Side-chain replacements in a nanobody against ribonuclease VapC

The target is ribonuclease VapC from Pseudomonadota: MITHLIDTNAVIALIGRKSDALLKRVVDSDEGSIGLSTIVMHELYYGAYKSAKISYNLETLRLFMADFPAVGFEREDALESGEIRAALAAKGTPIGPYDVLIAAQAKTRDLVLITNNVGEFRRVDGLDVEDWTV

The starting nanobody, numbered sequentially rather than by an antibody scheme, is: EVQLVESGGGLVQPGGSLRLSCAASGFSFWLFPMSWVRQAPGKGLEWIGRISAFGDTKYNPSLQSLVTISRDNSKNTLYLQMNSLRAEDTATYYCARVQRRTGELAYWGQGTTVTVSS

Here is the predicted structure of the unmutated complex.
């Protein structure tokens, strides 16, 4: 059962082994409990295709993604993301357009979002956010 | 698909040493704790030890002085060093991926056989 969603910057930190705390929390979690957004996958694939080592990085992602269930962006997520974006615009505190989509996916599924950018995501009302790098 | 392939088994004399290898593929090896177990002919499984993603080890107390588990994440390889081998160490040795929360062993290799005999 998926209980958490992980954002792009946290995935990059995990794959790069930049944070022992993040790695320990992921290793200590249930198998299949951390979902990987198809929006995050898009961002990771873009990074691989821009890199100096395209084939190597694509293979790294293939192996990594095999261990995390994919979370698609659905009609219900689109509805939620519109509300999130409008609410943030009304407050004058927008977040990145891809971050809005990821936040919607987490909210519609009642998932905790794993991110090291807690300041931005905590602007989203009703979103549970955890920084696993601390 | 997850694959684990053990190697390095064979015939060894009592008092000898042997290093077993486990080649891992089909998953992000560096993310998972790993374990060695063995099964002597006609006996049940005996847990040897485990190694965390960080390289921290824990051993079966009865084997602790005889074995060392290590890993090389750059080569996707798990190792078992065995010293001062005795006839009772004759067994099929398996590596396994450890399920993160439960500690249960999942995804097993086919095993490599060690025979300790003069």
């Amino acid at each position: 059962m998926i209980t958490h969603l992980i954002d792009t910057n946290a995935v990059i930190a995990l794959i790069g082994r930049k944070s022992d705390a993040l790695l320990k929390r992921v290793v200590d979690s249930d198998e299949g409990s951390i979902g990987l957004s198809t929006i995050v996958m898009h961002e990771l694939y873009y990074g691989a295709y821009k890199s100096a080592k395209i084939s190597y990085n694509l293979e790294t992602l293939r192996l990594f993604m095999a261990d995390f269930p994919a979370v698609g962006f659905e009609r219900e997520d689109a509805l939620e993301s519109g509300e999130i974006r409008a609410a943030l615009a009304a407050k004058g505190t927008p977040i990145g357009p891809y971050d809005v989509l990821i936040a919607a996916q987490a909210k519609t599924r009642d998932l905790v979002l794993i991110t090291n950018n807690v300041g931005e995501f905590r602007r989203v009302d009703g979103l549970d956010v955890e920084d696993w790098t601390v | 698909e997850v694959q684990l392939v053990e190697s390095g088994g064979g015939l060894v004399q009592p008092g000898g040493s042997l290093r077993l290898s486990c080649a891992a593929s089909g998953f992000s090896f560096w993310l998972f704790p790993m374990s060695w177990v063995r099964q002597a002919p006609g006996k049940g499984l005996e847990w040897i030890g485990r190694i965390s993603a960080f390289g921290d080890t824990k051993y079966n107390p009865s084997l602790q002085s005889l074995v060392t588990i290590s890993r090389d994440n750059s080569k996707n390889t798990l190792y078992l060093q065995m010293n001062s081998l005795r006839a009772e160490d004759t067994a099929t040795y398996y590596c396994a991926r450890v399920q993160r929360r439960t500690g249960e062993l999942a995804y097993w290799g086919q095993g490599t056989t060690v025979t300790v005999s003069s």

All structures and outcomes here are computed predictions, and real binding may differ.

The first variant replaces R with W at position 100, in the binder's CDR3. The arginine lies against the target's V27 and E31, holding E31 through both a salt bridge and a backbone hydrogen bond. The variant ranks far worse than the starting design, which remains the baseline, the best design so far. The nanobody cannot be placed with confidence, so there are no new contacts to interpret. Losing the charge pair may contribute, as may fitting a bulky ring into these surroundings.

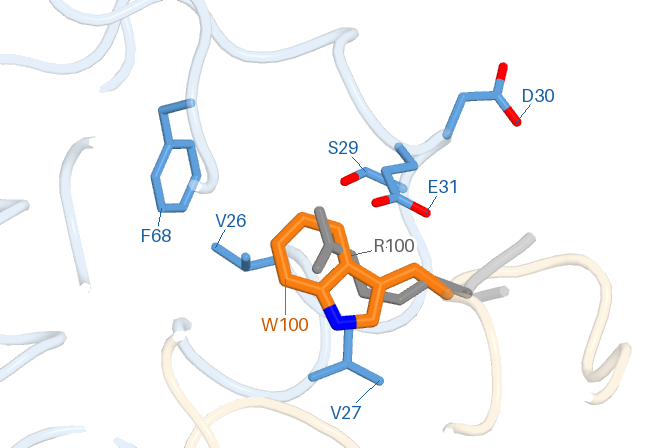
R to W at binder position 100 near target V27, E31 and F68, with the old side chain in gray, the new one in orange and target residues in blue. The close-ups each come from a single predicted structure, whose polar contacts are dashed; some don't hold up in repeat predictions, and the text doesn't count them.

Next comes A to V at position 53, in CDR2, where the alanine only grazes the target's V27. This replacement is expected to help a great deal. Valine rests against target L23 and V27, and the binder's P33 also comes into contact with V27. The likely reason is that a slightly larger nonpolar side chain fills space beside a hydrophobic face of the target helix. V53 is carried into the new baseline.

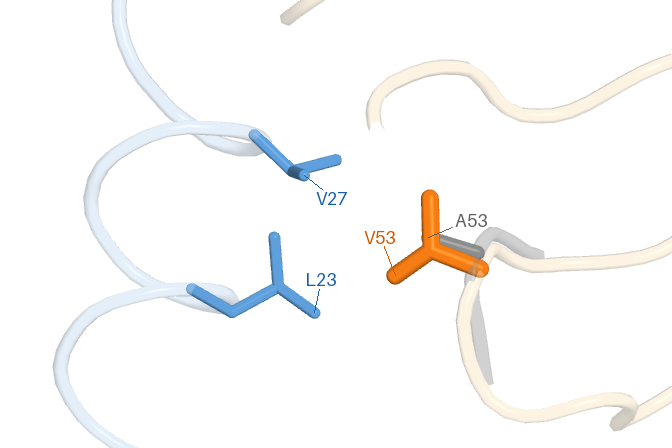
A to V at binder position 53, with target L23 and V27.

In CDR1, F to Y at position 32 adds a hydroxyl to a ring that leans on the target's D67. The variant ranks about level with the baseline. Tyrosine keeps the contact and hydrogen-bonds to D67, which the binder's L31 now touches too. A new hydrogen bond need not be a net gain, since both partners must give up bonds to water. F32 stays.

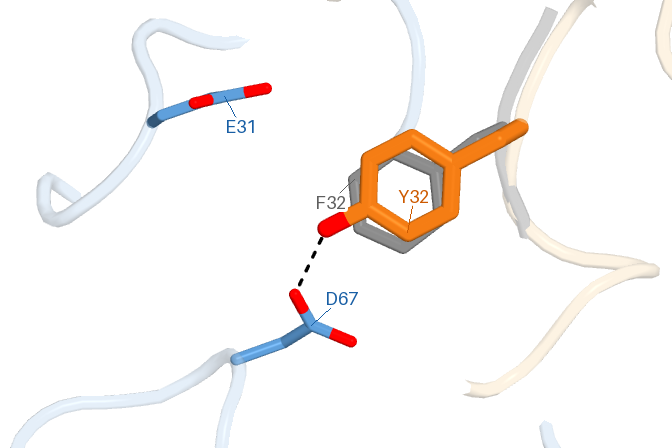
F to Y at binder position 32, with target E31 and D67.

The next variant combines F to W at position 54 with R to V at position 100. The binder's F54 covers target D20, L23 and K24, while its R100 engages target V27 and E31. The calculation disfavors the pair. W54 keeps the same neighbors and adds a hydrogen bond to D20, but V100 only brushes target V27 and D28 and makes none of arginine's bonds to E31. Elsewhere, binder R97 pairs with target E31, and binder W30 loses target F64. The losses at position 100 look like the more probable cause, although neither replacement is tested alone.

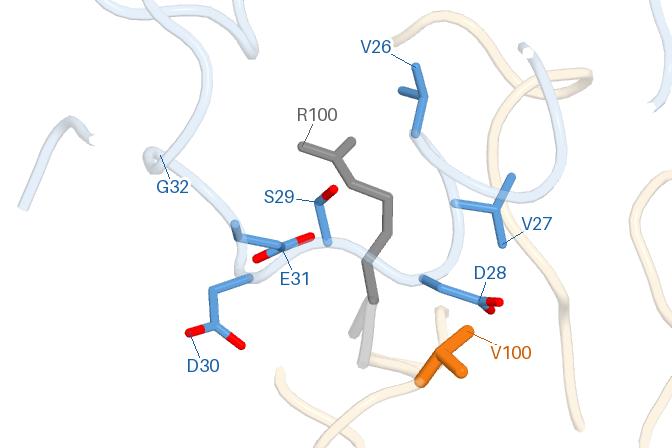
R to V at binder position 100, with target residues including V27, D28 and E31.

P to I at position 33 alters a CDR1 residue that sits against the target's V27. The ranking is essentially unchanged. Isoleucine touches the same valine and nothing new, suggesting that either nonpolar side chain can supply this contact. The baseline keeps proline.

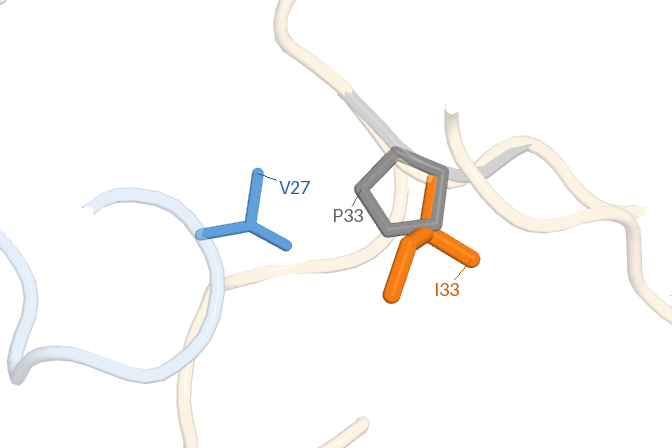
P to I at binder position 33, beside target V27.

F to K at position 32 puts a positive charge in place of the ring that lies on the target's D67. This is expected to hurt. Lysine does form a salt bridge with D67, but the ring's packing is gone. A charge pair made by a flexible, well-hydrated side chain probably does not repay the loss of a broad aromatic surface.

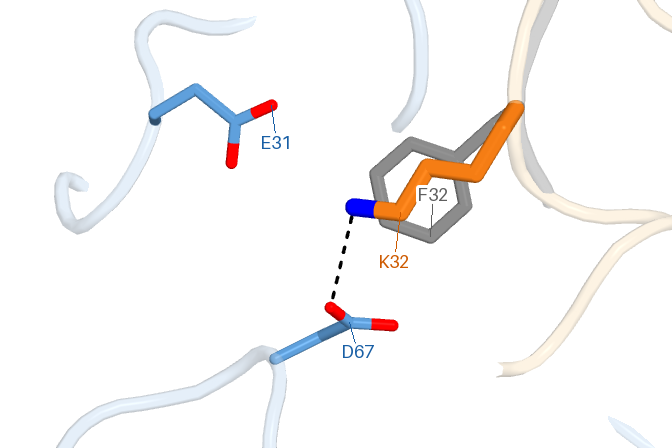
F to K at binder position 32, with target E31 and D67.

Another CDR1 variant has S to N at position 28, where serine hydrogen-bonds to the backbone of the target's F64. It ranks worse. Asparagine instead touches target L63, bonds to its backbone and also hydrogen-bonds with target D67, while binder R97 pairs with target E31. These contacts look attractive and do not by themselves explain the result. Serine's small size and particular bond to F64 may simply fit this helix better.

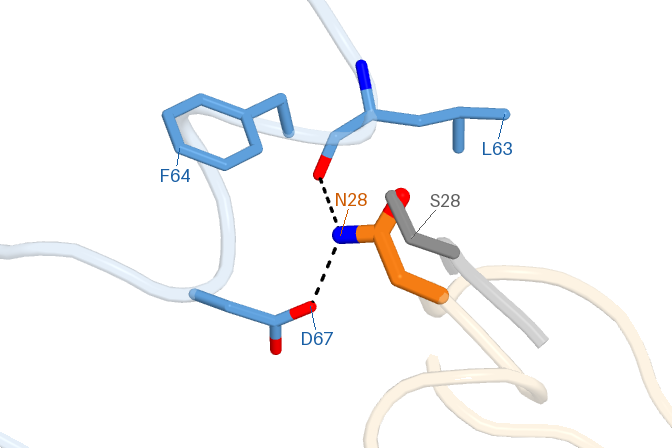
S to N at binder position 28, with target L63, F64 and D67.

F to Q at position 54 exchanges the ring lying across target D20, L23 and K24 for a flexible polar side chain. The calculation disfavors it. Glutamine scarcely reaches D20, and the binder's P33 loses contact with target V27. This patch seems to need a broad nonpolar partner for the leucine and the hydrocarbon stem of the lysine.

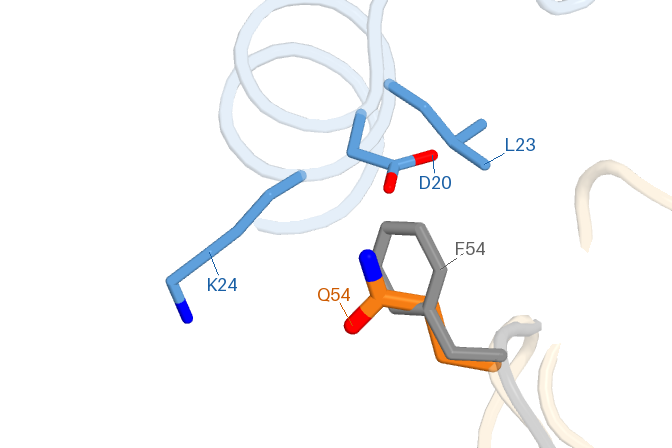
F to Q at binder position 54, with target D20, L23 and K24.

G to M at position 26 adds a long side chain where CDR1 only skims the target's L63. It is expected to make little difference. Methionine has no more than glancing contact with target R62 and L63, so the position probably lies too near the rim for added bulk to be buried. Glycine is retained.

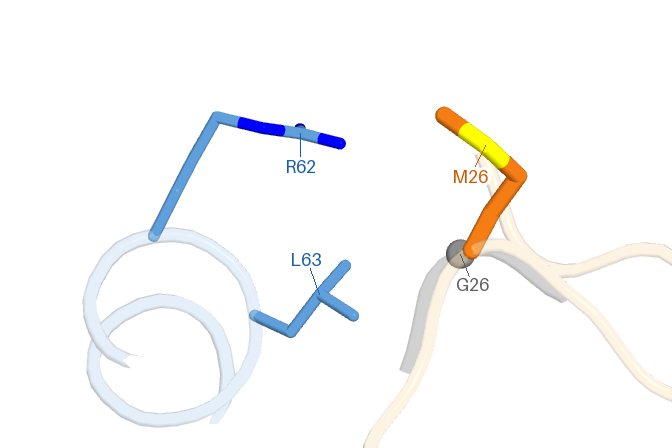
G to M at binder position 26, with target R62 and L63.

S to D at position 28 returns to the serine that bonds to the backbone of target F64. The variant ranks far worse, and its predicted placement is too uncertain to read contacts from. Aspartate cannot donate a hydrogen bond as serine's hydroxyl can, and it would bring negative charge near the target's D67. Either effect could contribute.

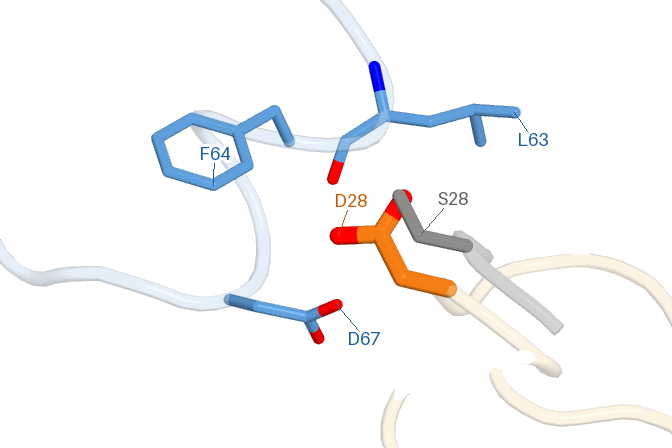
S to D at binder position 28, with target L63, F64 and D67.

S to V at position 28 swaps the same hydrogen-bonding serine for a branched nonpolar residue. This replacement is expected to hurt. Valine presses against target L63 and F64 without the hydrogen bond, and the binder's W30 loses its own contact with F64. Taken together, the asparagine, aspartate and valine variants suggest that this site prefers a side chain that is both very small and able to donate a hydrogen bond.

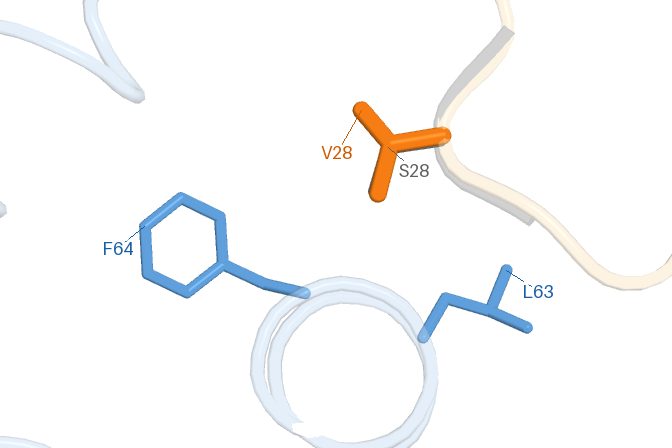
S to V at binder position 28, with target L63 and F64.

Next door, F to N at position 27 removes a binder ring that has only marginal contact with target L63 and D67. The variant ranks worse. Asparagine's contacts are just as marginal, while binder R97 pairs with target E31 and binder P33 leaves target V27. The direct contacts do not explain the outcome. The phenylalanine may support the shape of CDR1 from within the nanobody.

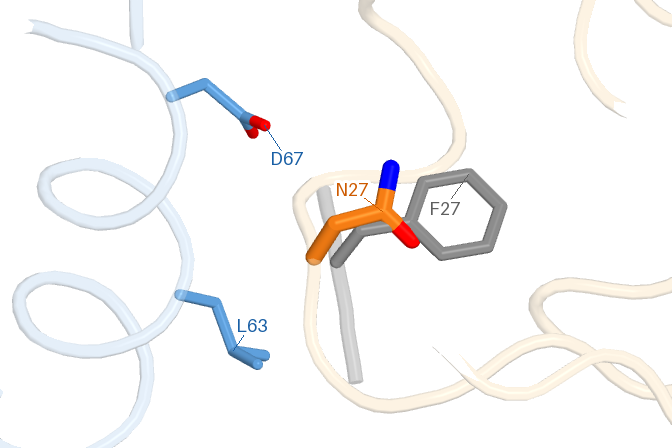
F to N at binder position 27, with target L63 and D67.

L to W at position 31 is then combined with F to K at position 32. In the baseline, the binder's L31 touches target F68 and its F32 touches target D67. The calculation strongly disfavors this variant. W31 spreads over target L23, V26, F64, D67 and F68, and K32 forms a salt bridge with D67, but binder W30 loses target L23. Lysine alone hurts less, so tryptophan appears to add a penalty in this combination, perhaps by crowding W30.

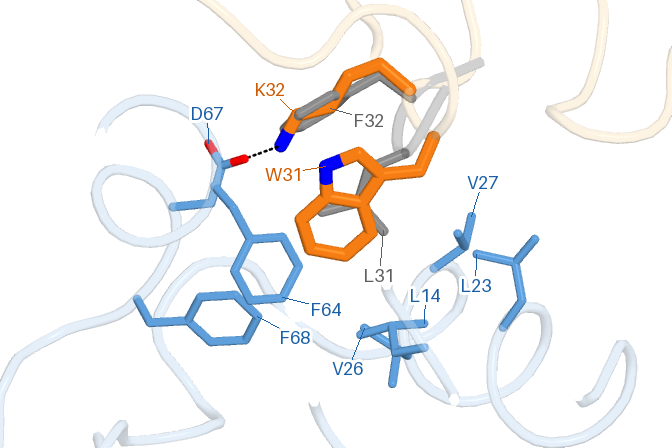
L to W at binder position 31 and F to K at 32, with target residues including L23, F64, D67 and F68.

In CDR3, Q to Y at position 99 comes together with R to W at position 100. The glutamine rests on the target's E31, and the arginine touches target V27 and bonds to E31. The variant ranks far better, and both replacements enter the baseline. Y99 still rests on E31. W100 gives up the salt bridge but keeps the backbone hydrogen bond, and its ring lies against target V26, V27, E31 and F68. Binder R97 pairs with target E31, binder L31 reaches target F64, and binder R101 makes a backbone-to-backbone hydrogen bond with target S29. Meanwhile the binder's W30 and P33 lose target L23 and V27, respectively.

Tryptophan plausibly buries a hydrophobic patch while R97 satisfies the nearby charge. Yet the same replacement ranks far worse in the starting design, so its value apparently depends on V53, on the change at position 99, or on both. Neither CDR3 replacement can take the credit alone.

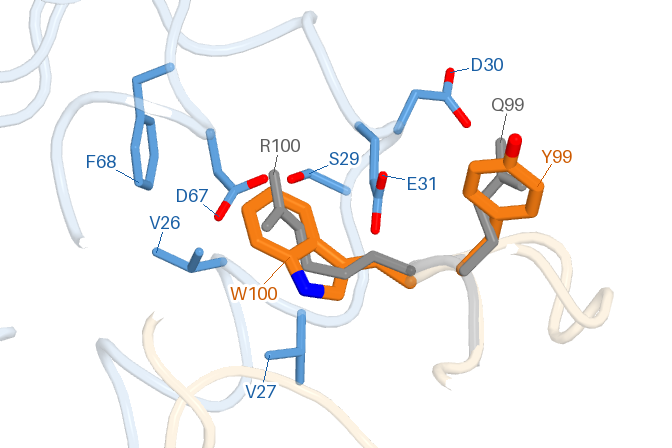
Q to Y at binder position 99 and R to W at 100, with target residues including V26, V27, E31 and F68.

From this baseline, F to Y at position 32 is paired with W to F at position 100. The binder's F32 lies on target D67, and its W100 spans target V26, V27, E31 and F68. The pair is expected to hurt greatly, and no reliable arrangement of the complex emerges. Because Y32 is neutral in an earlier baseline, suspicion falls on the smaller ring at position 100, though the replacements may also interact.

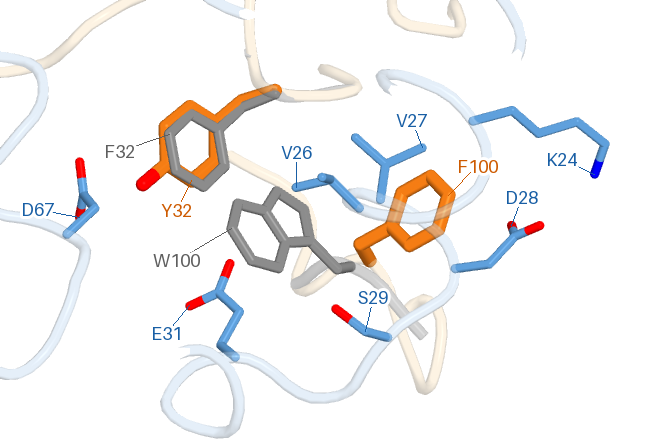
W to F at binder position 100 and F to Y at 32, laid onto the earlier design's pose, with target residues including V26, V27, E31 and D67.

Y to R at position 99 changes the residue resting on the target's E31. The calculation favors it, and R99 joins the baseline. Arginine keeps the contact and adds a salt bridge to E31, while the backbone hydrogen bond of binder R101 moves from target S29 to V27. The gain probably comes from adding a complementary charge without giving up packing, unlike lysine at position 32. It also shows that W100 does not specifically need tyrosine beside it.

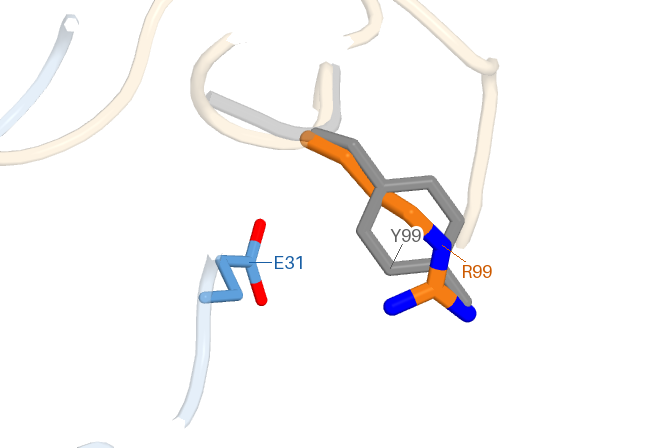
Y to R at binder position 99, beside target E31.

F to V at position 32 and F to S at position 54 together remove the ring on target D67 and the ring on target D20, L23 and K24. The variant ranks far worse, with no trustworthy placement on the target. Lost aromatic packing is a reasonable explanation, in line with the single replacements at these positions, but the share of each is unknown.

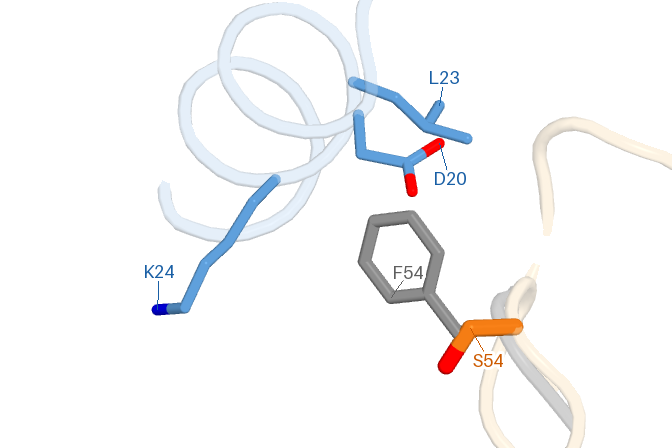
F to S at binder position 54, laid onto the earlier design's pose, with target D20, L23 and K24.

V to Y at position 53 enlarges the side chain nestled against target L23 and V27. It is strongly disfavored by the calculation. Tyrosine touches the same residues, but binder W30 loses target F64 and binder F54 loses target D20. With alanine apparently too small and tyrosine too large, this looks like a shallow space where excess bulk pushes neighbors out of position.

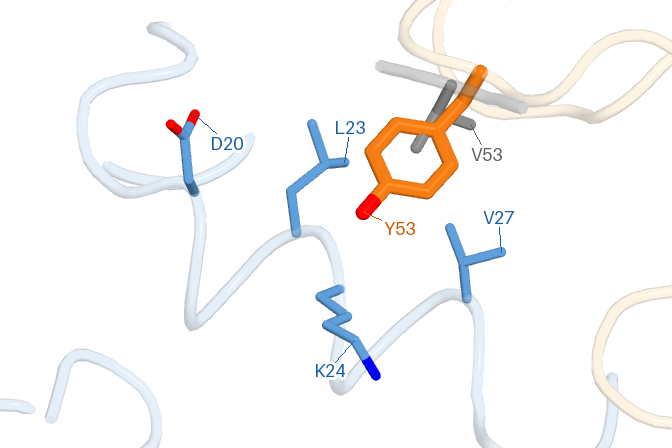
V to Y at binder position 53, with target D20, L23, K24 and V27.

The best design of the series carries A to V at position 53, Q to R at position 99 and R to W at position 100. It ranks far better than the start, and its interface is predicted with confidence.

Its sequence is: EVQLVESGGGLVQPGGSLRLSCAASGFSFWLFPMSWVRQAPGKGLEWIGRISVFGDTKYNPSLQSLVTISRDNSKNTLYLQMNSLRAEDTATYYCARVRWRTGELAYWGQGTTVTVSS

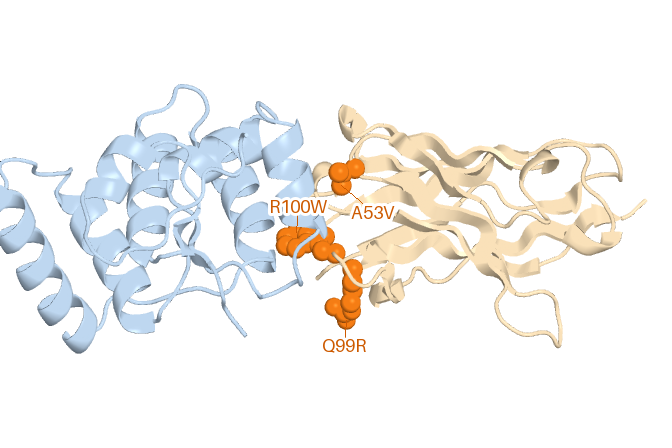
The whole final complex, with the target in pale blue, the binder in pale orange and the side chains that differ from the start as orange spheres.

The predictions favor a binder that covers the target's helices with nonpolar side chains of well-matched size. In CDR1, W30, which is never varied, lies on target L14, I15, R17, L23 and F64, and L31 meets target F64 and F68. Position 28 does best with serine bonded to the backbone of F64, and position 32 with an aromatic ring against target D67. In CDR2, the preference is for a compact valine at 53 and a phenylalanine at 54, along the target helix from D20 to V27.

In CDR3, the predictions favor tryptophan at 100 over target V26, V27 and F68, in the company of V53 and either R99 or Y99. Arginines around it meet the target's acidic residues: R97 pairs with E31 and D67, R99 with E31, and R101 with D30. The calculations argue against a large ring at binder position 53 and probably at 31, against larger or acidic residues at 28, and against giving up the rings at 27, 32 or 54. Added hydrogen bonds and salt bridges appear most promising where the existing packing survives them.